Interviewer: How does a small protein hold on to a surface that mixes greasy side chains, strand backbone in need of hydrogen bonds, and scattered charges? That is the problem posed by ribosomal-protein-alanine N-acetyltransferase from Bacteroidota.

The target sequence is: MAWFSELEKSGTGMWFAVCLLDNNFFFGAGGLNGISKEHKKTEIGFWLLPDYWGQGIMKEAMPQICDFGFNKLGLHRIEGFVAAENINSKNAMTKLDFQSEGTMRDCEIKNGKFISLDIYAKLKTNKN

The starting minibinder, 67 residues long, is: MKIKLLILIAYPEYEPEIEKLKAQKLEEDDDGNPIYFLDEEEREKLRKKVEEAMEEYGIDPFRIENV

This is the structural model for those sequences.
């Protein structure tokens, strides 16, 4: 039970539970990791409980998290990392206007197997 | 479906910006998806439940997965 305590110790995170509007029952969580005010960038994480996958909840929630990062924290770049084999997450990132920036081949070991990570990024829209 | 975001982690340097957002969101929210700040006790209870779920499902919060 140390995930949020470790993020709090770093001082560079902002996380949210994704809940029903009328109570605190949560569908999942999402947030910003490694917030860099110097470089105006952060990483984003997001997950849902299995019963709530594929229902468009990420489409409802992630824009708010990104908007917070861009407009309230003054960030310019938000990065997301997706397992290369996770087609659903890759499609979701594209639908949220993240752009793929490449693949880190065999960069992690998960369950005894090498996996690759796709790099996605979204930049703040410049408007005058 | 109407959802809300409840803050689980906020550091002192971010709290003033969150309070401004909460007040502004309540006045400007036309989509029905507000961000809320819980009192400390409710926040700690929710964090525990979220962490228990993360442990149960082996979730890595530094990734986009399980969506």
């Amino acid at each position: 039970m140390a995930w949020f305590s470790e993020l709090e110790k770093s001082g560079t995170g902002m996380w949210f539970a994704v809940c029903l509007l009328d109570n605190n029952f949560f569908f999942g969580a999402g947030g910003l990791n490694g917030i860099s005010k110097e470089h105006k960038k952060t990483e984003i994480g997001f997950w849902l409980l299995p019963d709530y996958w594929g229902q468009g909840i990420m489409k409802e929630a992630m824009p708010q998290i990104c908007d917070f990062g861009f407009n309230k924290l003054g960030l310019h770049r938000i990065e997301g990392f997706v397992a290369a084999e996770n087609i659903n997450s890759k499609n979701a990132m594209t639908k949220l206007d993240f752009q793929s920036e490449g693949t880190m081949r065999d960069c992690e070991i998960k369950n005894g197997k090498f996996i690759s990570l796709d790099i996605y990024a979204k930049l703040k829209t410049n408007k005058n | 479906m109407k959802i809300k975001l409840l803050i689980l982690i906020a550091y002192p340097e971010y709290e003033p910006e969150i309070e401004k957002l909460k007040a502004q969101k309540l006045e400007e929210d036309d989509d029905g998806n507000p961000i809320y700040f819980l009192d400390e006790e409710e926040r700690e209870k929710l964090r525990k439940k979220v962490e228990e779920a993360m442990e149960e499902y082996g979730i890595d919060p530094f990734r986009i997965e399980n969506v």

Designer: It has to match both shape and chemistry. All structures and binding effects here are computed estimates that only experiments could confirm.

Interviewer: What happens with Glu51Asp in the binder's second helix and Arg63Met in its tail?

Designer: The variant scores level with the start. The shorter Asp51 loses a hydrogen bond to target Phe4's backbone. Met63 gives up the salt bridge to target Glu108 but keeps its backbone bond to Phe46, so that charge pair looks dispensable.

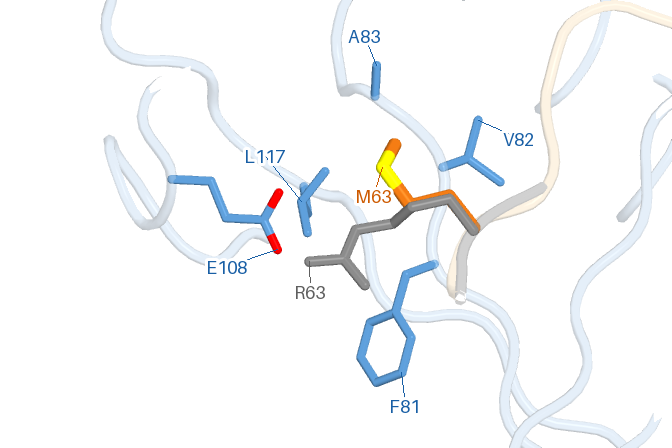
Arg63Met beside target Phe81, Glu108 and Leu117, with the old side chain gray, the new one orange and target residues blue. Only one of the repeated predictions is pictured each time, with dashes for its possible hydrogen bonds; a bond that most other predictions lack is treated as absent in the text.

Interviewer: And Ile3Val in the binder's strand, with Glu65Pro in the tail?

Designer: No real difference. Val3 remains hydrophobic and still meets target Phe27 and Ala61. Pro65, lacking both an amide hydrogen and a charge, loses bonds to target Phe46 and Lys110 but reaches Trp47 and Ser89. Ties are not carried forward.

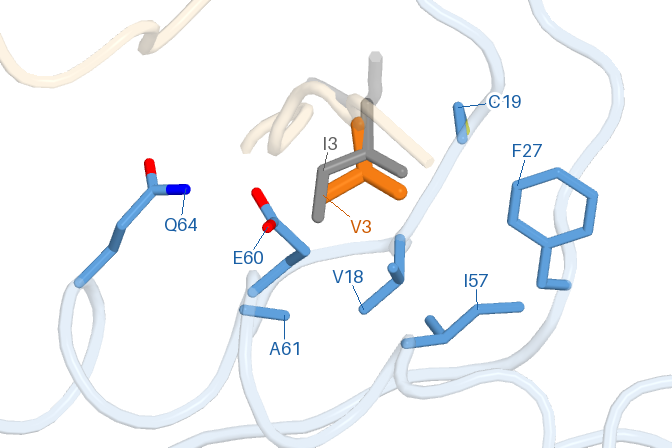
Ile3Val near target Val18, Phe27 and Ala61.

Interviewer: What about Glu17Pro and Arg47Gly, one in each helix?

Designer: They are expected neither to help nor to hurt. Glu17 only grazes target Lys72 to begin with. Gly47 surrenders a salt bridge to target Glu8 and most contact with Phe4, at no evident net cost.

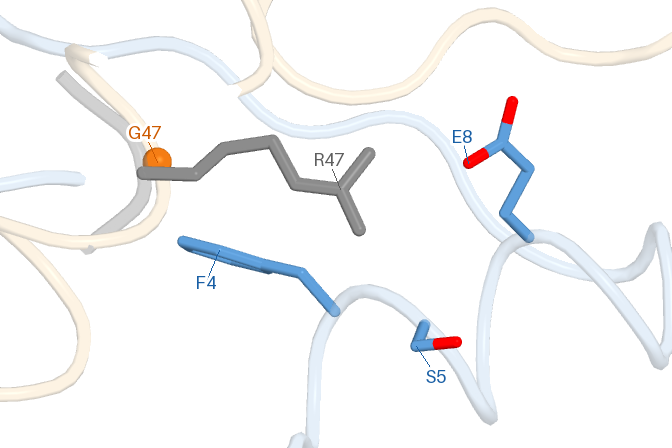
Arg47Gly facing target Phe4, Ser5 and Glu8.

Interviewer: Suppose Ala53Thr in the second helix joins Ile64Glu and Asn66Tyr in the tail?

Designer: That scores about the same. Thr53 retains target Phe26 and Trp47, but the charged Glu64 leaves a hydrophobic pocket including target Ile44, Met62 and Val82, and Tyr66 loses backbone bonds. The contacts don't explain why this is tolerated.

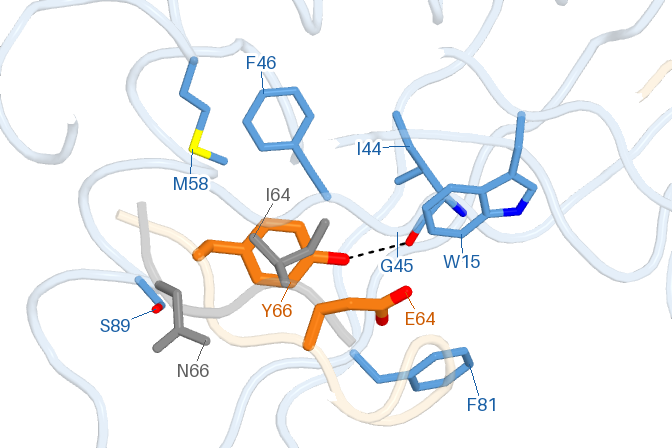
Ile64Glu and Asn66Tyr near target Phe46, Met58 and Ser89, with the old binder laid onto the new pose.

Interviewer: How do Glu17Gln and the loop change Asp60Gly fare?

Designer: They tie with the current lead. Each removes a negative charge from a position with no firm hold on the target before or after.

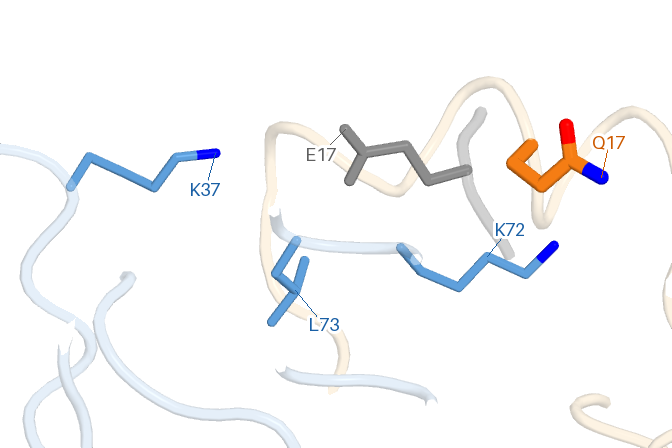
Glu17Gln with target Lys37, Lys72 and Leu73.

Interviewer: Take Leu8Tyr in the strand, together with Glu65Asp.

Designer: The prediction hardly moves. Tyr8 keeps leucine's contacts, including the backbone bond to target Trp15, and adds Ala29, suggesting room for a ring. Asp65 trades target Phe46 and Lys110 for hydrogen bonds with Ala83 and Asn86.

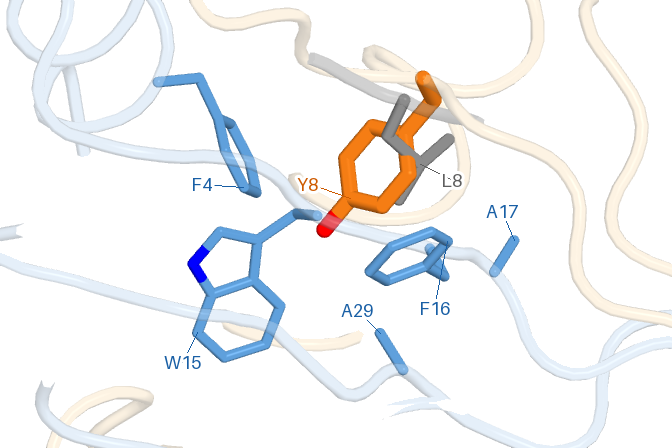
Leu8Tyr among target Phe4, Trp15 and Ala29.

Interviewer: And Ile9Phe in the strand, with Glu52Phe in the second helix?

Designer: Neither above nor below the current lead. Phe9 still lies against target Phe4, Leu7 and Glu8, and exchanges packing on Trp15 for Gly13 while keeping the backbone pairing. Binder position 52 has no lasting contact either way.

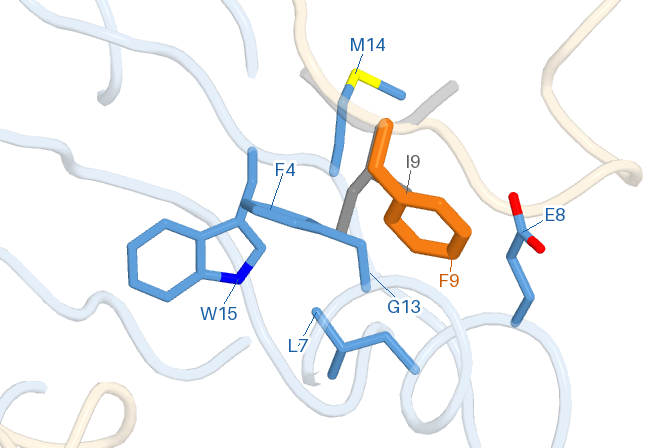
Ile9Phe beside target Phe4, Leu7, Gly13 and Trp15.

Interviewer: What comes of Ile3Lys plus Phe62Tyr in the tail?

Designer: Another draw. Lys3 leaves target Phe27 and Ala61 for Leu20, staying near Glu60, whose charge may accommodate it. Tyr62 keeps phenylalanine's neighbours and adds a hydrogen bond to target Trp3.

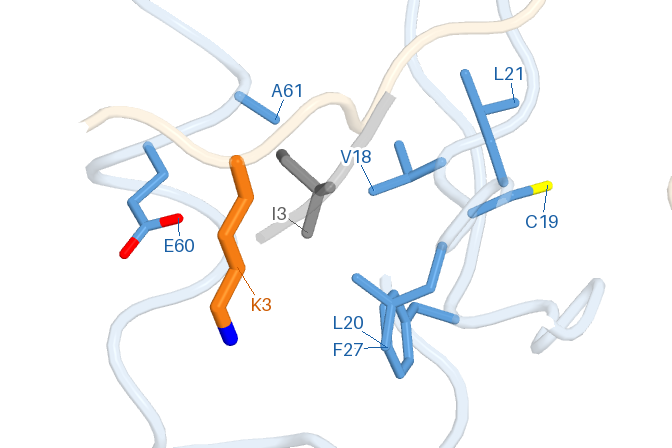
Ile3Lys near target Leu20, Phe27 and Glu60.

Interviewer: Consider Leu21Phe in the first helix and Lys49Met in the second.

Designer: Their expected effect is neutral. Phe21 loses leucine's contact with target Phe68. Met49 rests on target Phe26 as lysine does, plausibly because both offer a long, flexible chain.

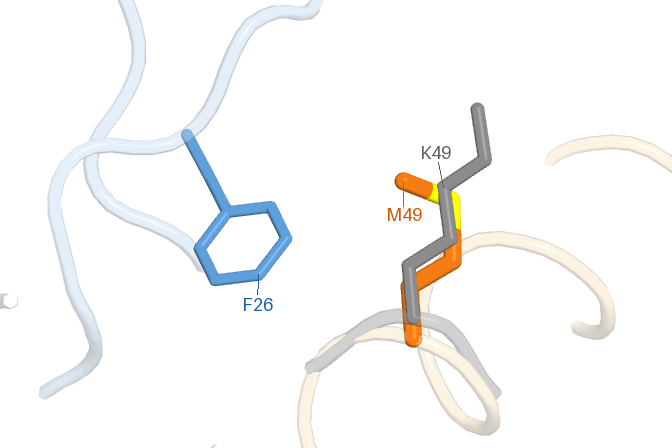
Lys49Met beside target Phe26.

Interviewer: What of Leu8Ile with Glu52Leu?

Designer: It scores on a par with the start, which remains the current lead. Ile8 loses target Ala17 but preserves the backbone bond to Trp15, and binder position 52 again stays off the interface.

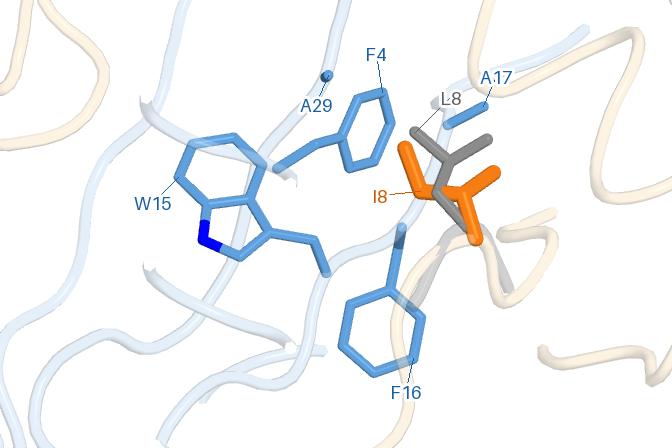
Leu8Ile among target Phe4, Trp15, Phe16 and Ala17.

Interviewer: How about Ala10Leu, Asp29Leu and Leu38Ile, all in loops?

Designer: This variant scores above the start and becomes the current lead. Leu10 settles against target Met14, which alanine scarcely reaches. Leu29 brushes target Lys72, and Ile38 has no steady partner. Elsewhere, binder Arg43 gains a salt bridge to target Glu8. Added hydrophobic contact may contribute, but no single change can take the credit.

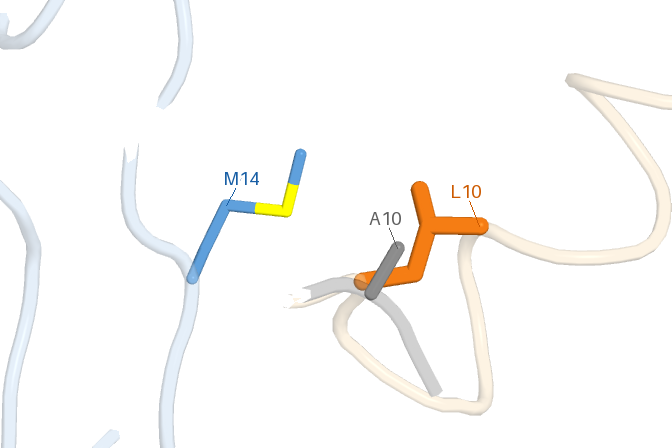
Ala10Leu beside target Met14.

Interviewer: On that background, what do Phe62Asn and Ile64Leu do?

Designer: They leave the standing unchanged. Asn62 replaces ring contact with a hydrogen bond to target Asn33. Leu64 fills much the same pocket as isoleucine and keeps the backbone bond to target Phe81.

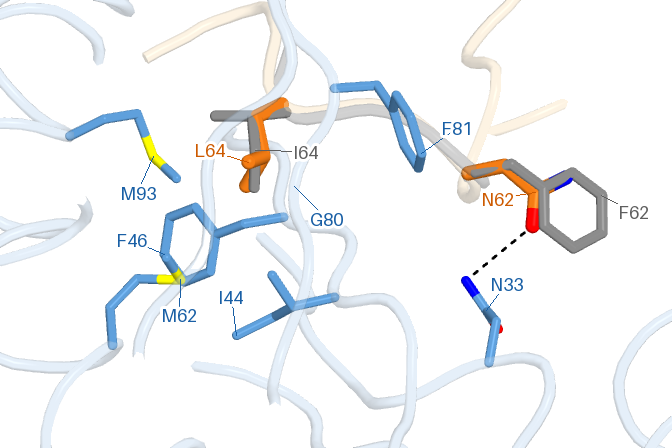
Ile64Leu and Phe62Asn with target Asn33, Ile44, Phe46 and Phe81.

Interviewer: And Ile9Ala in the strand, with Val50Ala in the second helix?

Designer: Together they are expected to help, and both are carried forward. Ala9 keeps target Phe4 and the backbone bond to Trp15, shedding its other packing. Ala50 still touches target Phe4, Phe26 and Trp47. Binder Leu10 gains a backbone hydrogen bond to target Glu8, so smaller side chains may let the binder seat more comfortably.

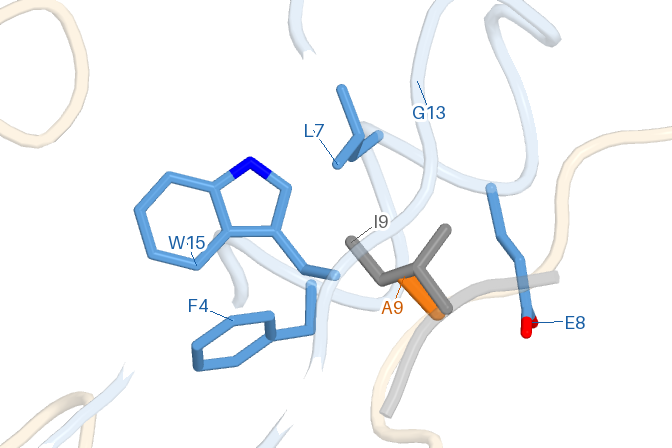
Ile9Ala near target Phe4, Leu7, Glu8 and Trp15.

Interviewer: What follows from Arg43His in the second helix and Pro61Tyr in the tail?

Designer: The pair scores below the current lead and is dropped. His43 loses the salt bridge to target Glu8. Tyr61 keeps target Trp3 but loses Trp15, and lacks proline's backbone rigidity. Either change could be responsible.

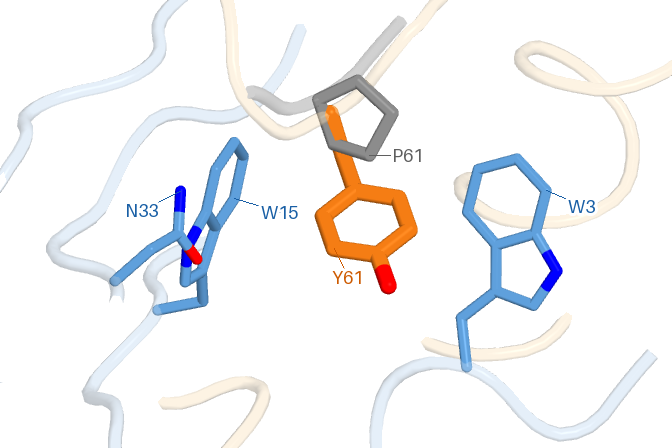
Pro61Tyr beside target Trp3, Trp15 and Asn33.

Interviewer: Where does Ile3Glu land, combined with the loop change Ile59Phe?

Designer: Far below the current lead. The binder shifts, and Glu3 leaves target Phe27, Glu60 and Ala61 for Leu20. Since valine and lysine are tolerated here in earlier variants, repulsion from target Glu60 is a plausible cause. But the bulkier Phe59, which keeps target Trp47 and adds Leu48, could also disturb the fit.

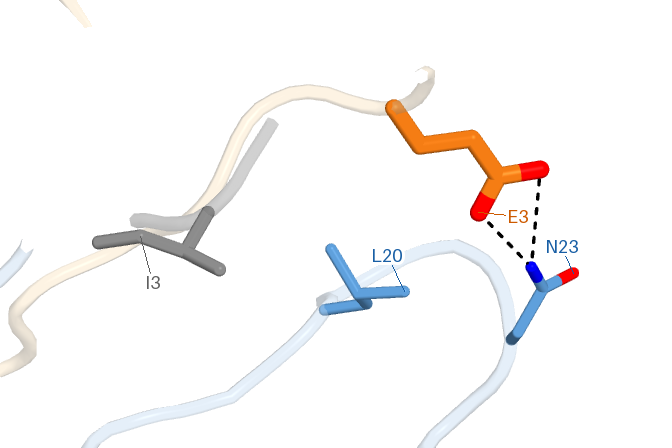
Ile3Glu near target Leu20 and Asn23, with the old binder laid onto the new pose.

Interviewer: What about Lys2Phe near the binder's amino terminus, with Glu51Gln?

Designer: Essentially a tie. Phe2 keeps the backbone bond to target Leu21, though it no longer nestles against that residue. Gln51 retains a bond to target Trp3's backbone but lets go of Met1, Ala2 and Phe4.

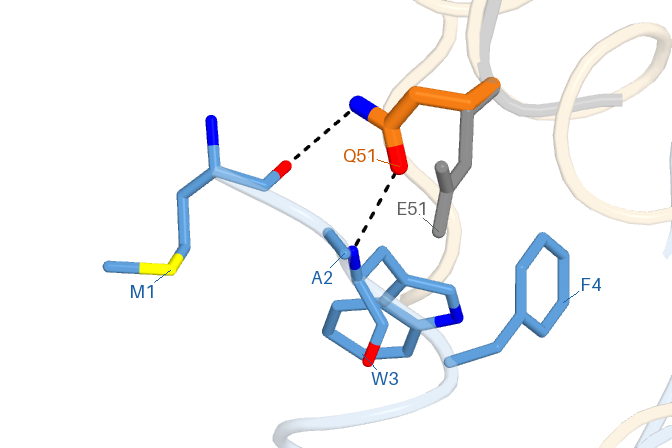
Glu51Gln with target Met1, Ala2, Trp3 and Phe4.

Interviewer: And Leu10Arg with Asn33Tyr, both in binder loops?

Designer: No gain or loss is expected. Arg10 exchanges target Met14 for a salt bridge to Glu8, so leucine seems not to be essential. Tyr33 turns glancing contacts into a hydrogen bond with target Asp67 and packing against Lys72, without net benefit.

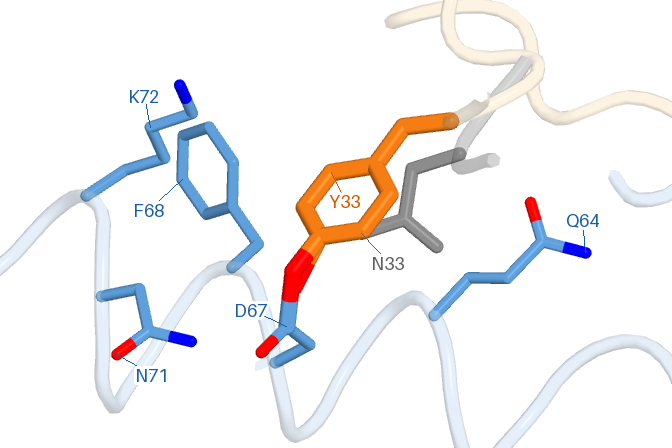
Asn33Tyr near target Asp67, Phe68 and Lys72.

Interviewer: How do Leu5Tyr in the strand and Tyr14Arg in the first helix fare?

Designer: They are expected to hurt badly. Tyr5 keeps target Phe16, Val18 and Gln64 and adds Ala61, whereas Arg14 loses tyrosine's hold on target Phe68, Lys72 and Leu73. A positive charge probably suits that greasy, lysine-bordered patch poorly, although crowding by Tyr5 cannot be excluded.

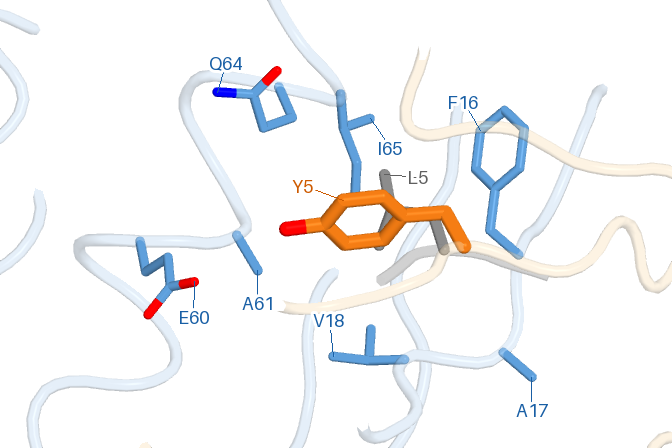
Leu5Tyr among target Phe16, Val18, Ala61 and Gln64.

Interviewer: What happens with Glu15Lys in the first helix and Asn33Gly?

Designer: The variant scores above the current lead and replaces it. Binder position 15 has no steady target contact before or after, and Gly33 loses asparagine's faint ones, so contacts don't explain the gain. Altered charge or a more easily turned loop might.

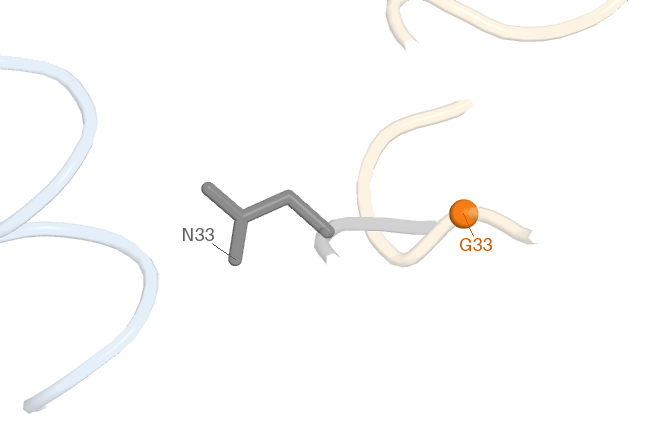
Asn33Gly, with the old binder laid onto the new pose and no target residue close enough to draw.

Interviewer: Which design comes out best overall?

Designer: That one, which scores far above the start and has a confidently predicted interface. It carries Ile9Ala, Ala10Leu, Glu15Lys, Asp29Leu, Asn33Gly, Leu38Ile and Val50Ala.

Its sequence is: MKIKLLILALYPEYKPEIEKLKAQKLEELDDGGPIYFIDEEEREKLRKKAEEAMEEYGIDPFRIENV

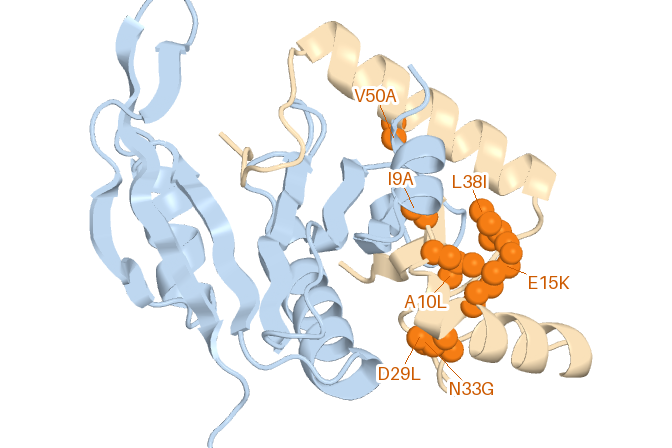
The whole final complex, with the target pale blue, the binder pale orange and side chains that differ from the start as orange spheres.

Interviewer: So what does this target want from a binder?

Designer: The predictions favor a strand whose backbone pairs with target Trp15, Ala17 and Cys19, with hydrophobic binder residues at 5, 7 and 8 covering target Phe16. They favor alanines at binder 9 and 50, as a pair, beside target Phe4. Leucines at 10 and 29 meet target Met14 and Phe68, aromatic Tyr14 covers target Phe68 and Lys72, and Arg43 pairs with target Glu8. Binder Lys15 and Gly33 are favored together without steady contact.

In the tail, the best model sets Ile59 against target Trp47, Pro61 against target Trp3 and Trp15, and Ile64 in the hydrophobic pocket, though binder positions 62 to 66 tolerate varied changes. The combinations predicted to hurt, and so to avoid, are Ile3Glu with Ile59Phe, Leu5Tyr with Tyr14Arg and, less severely, Arg43His with Pro61Tyr.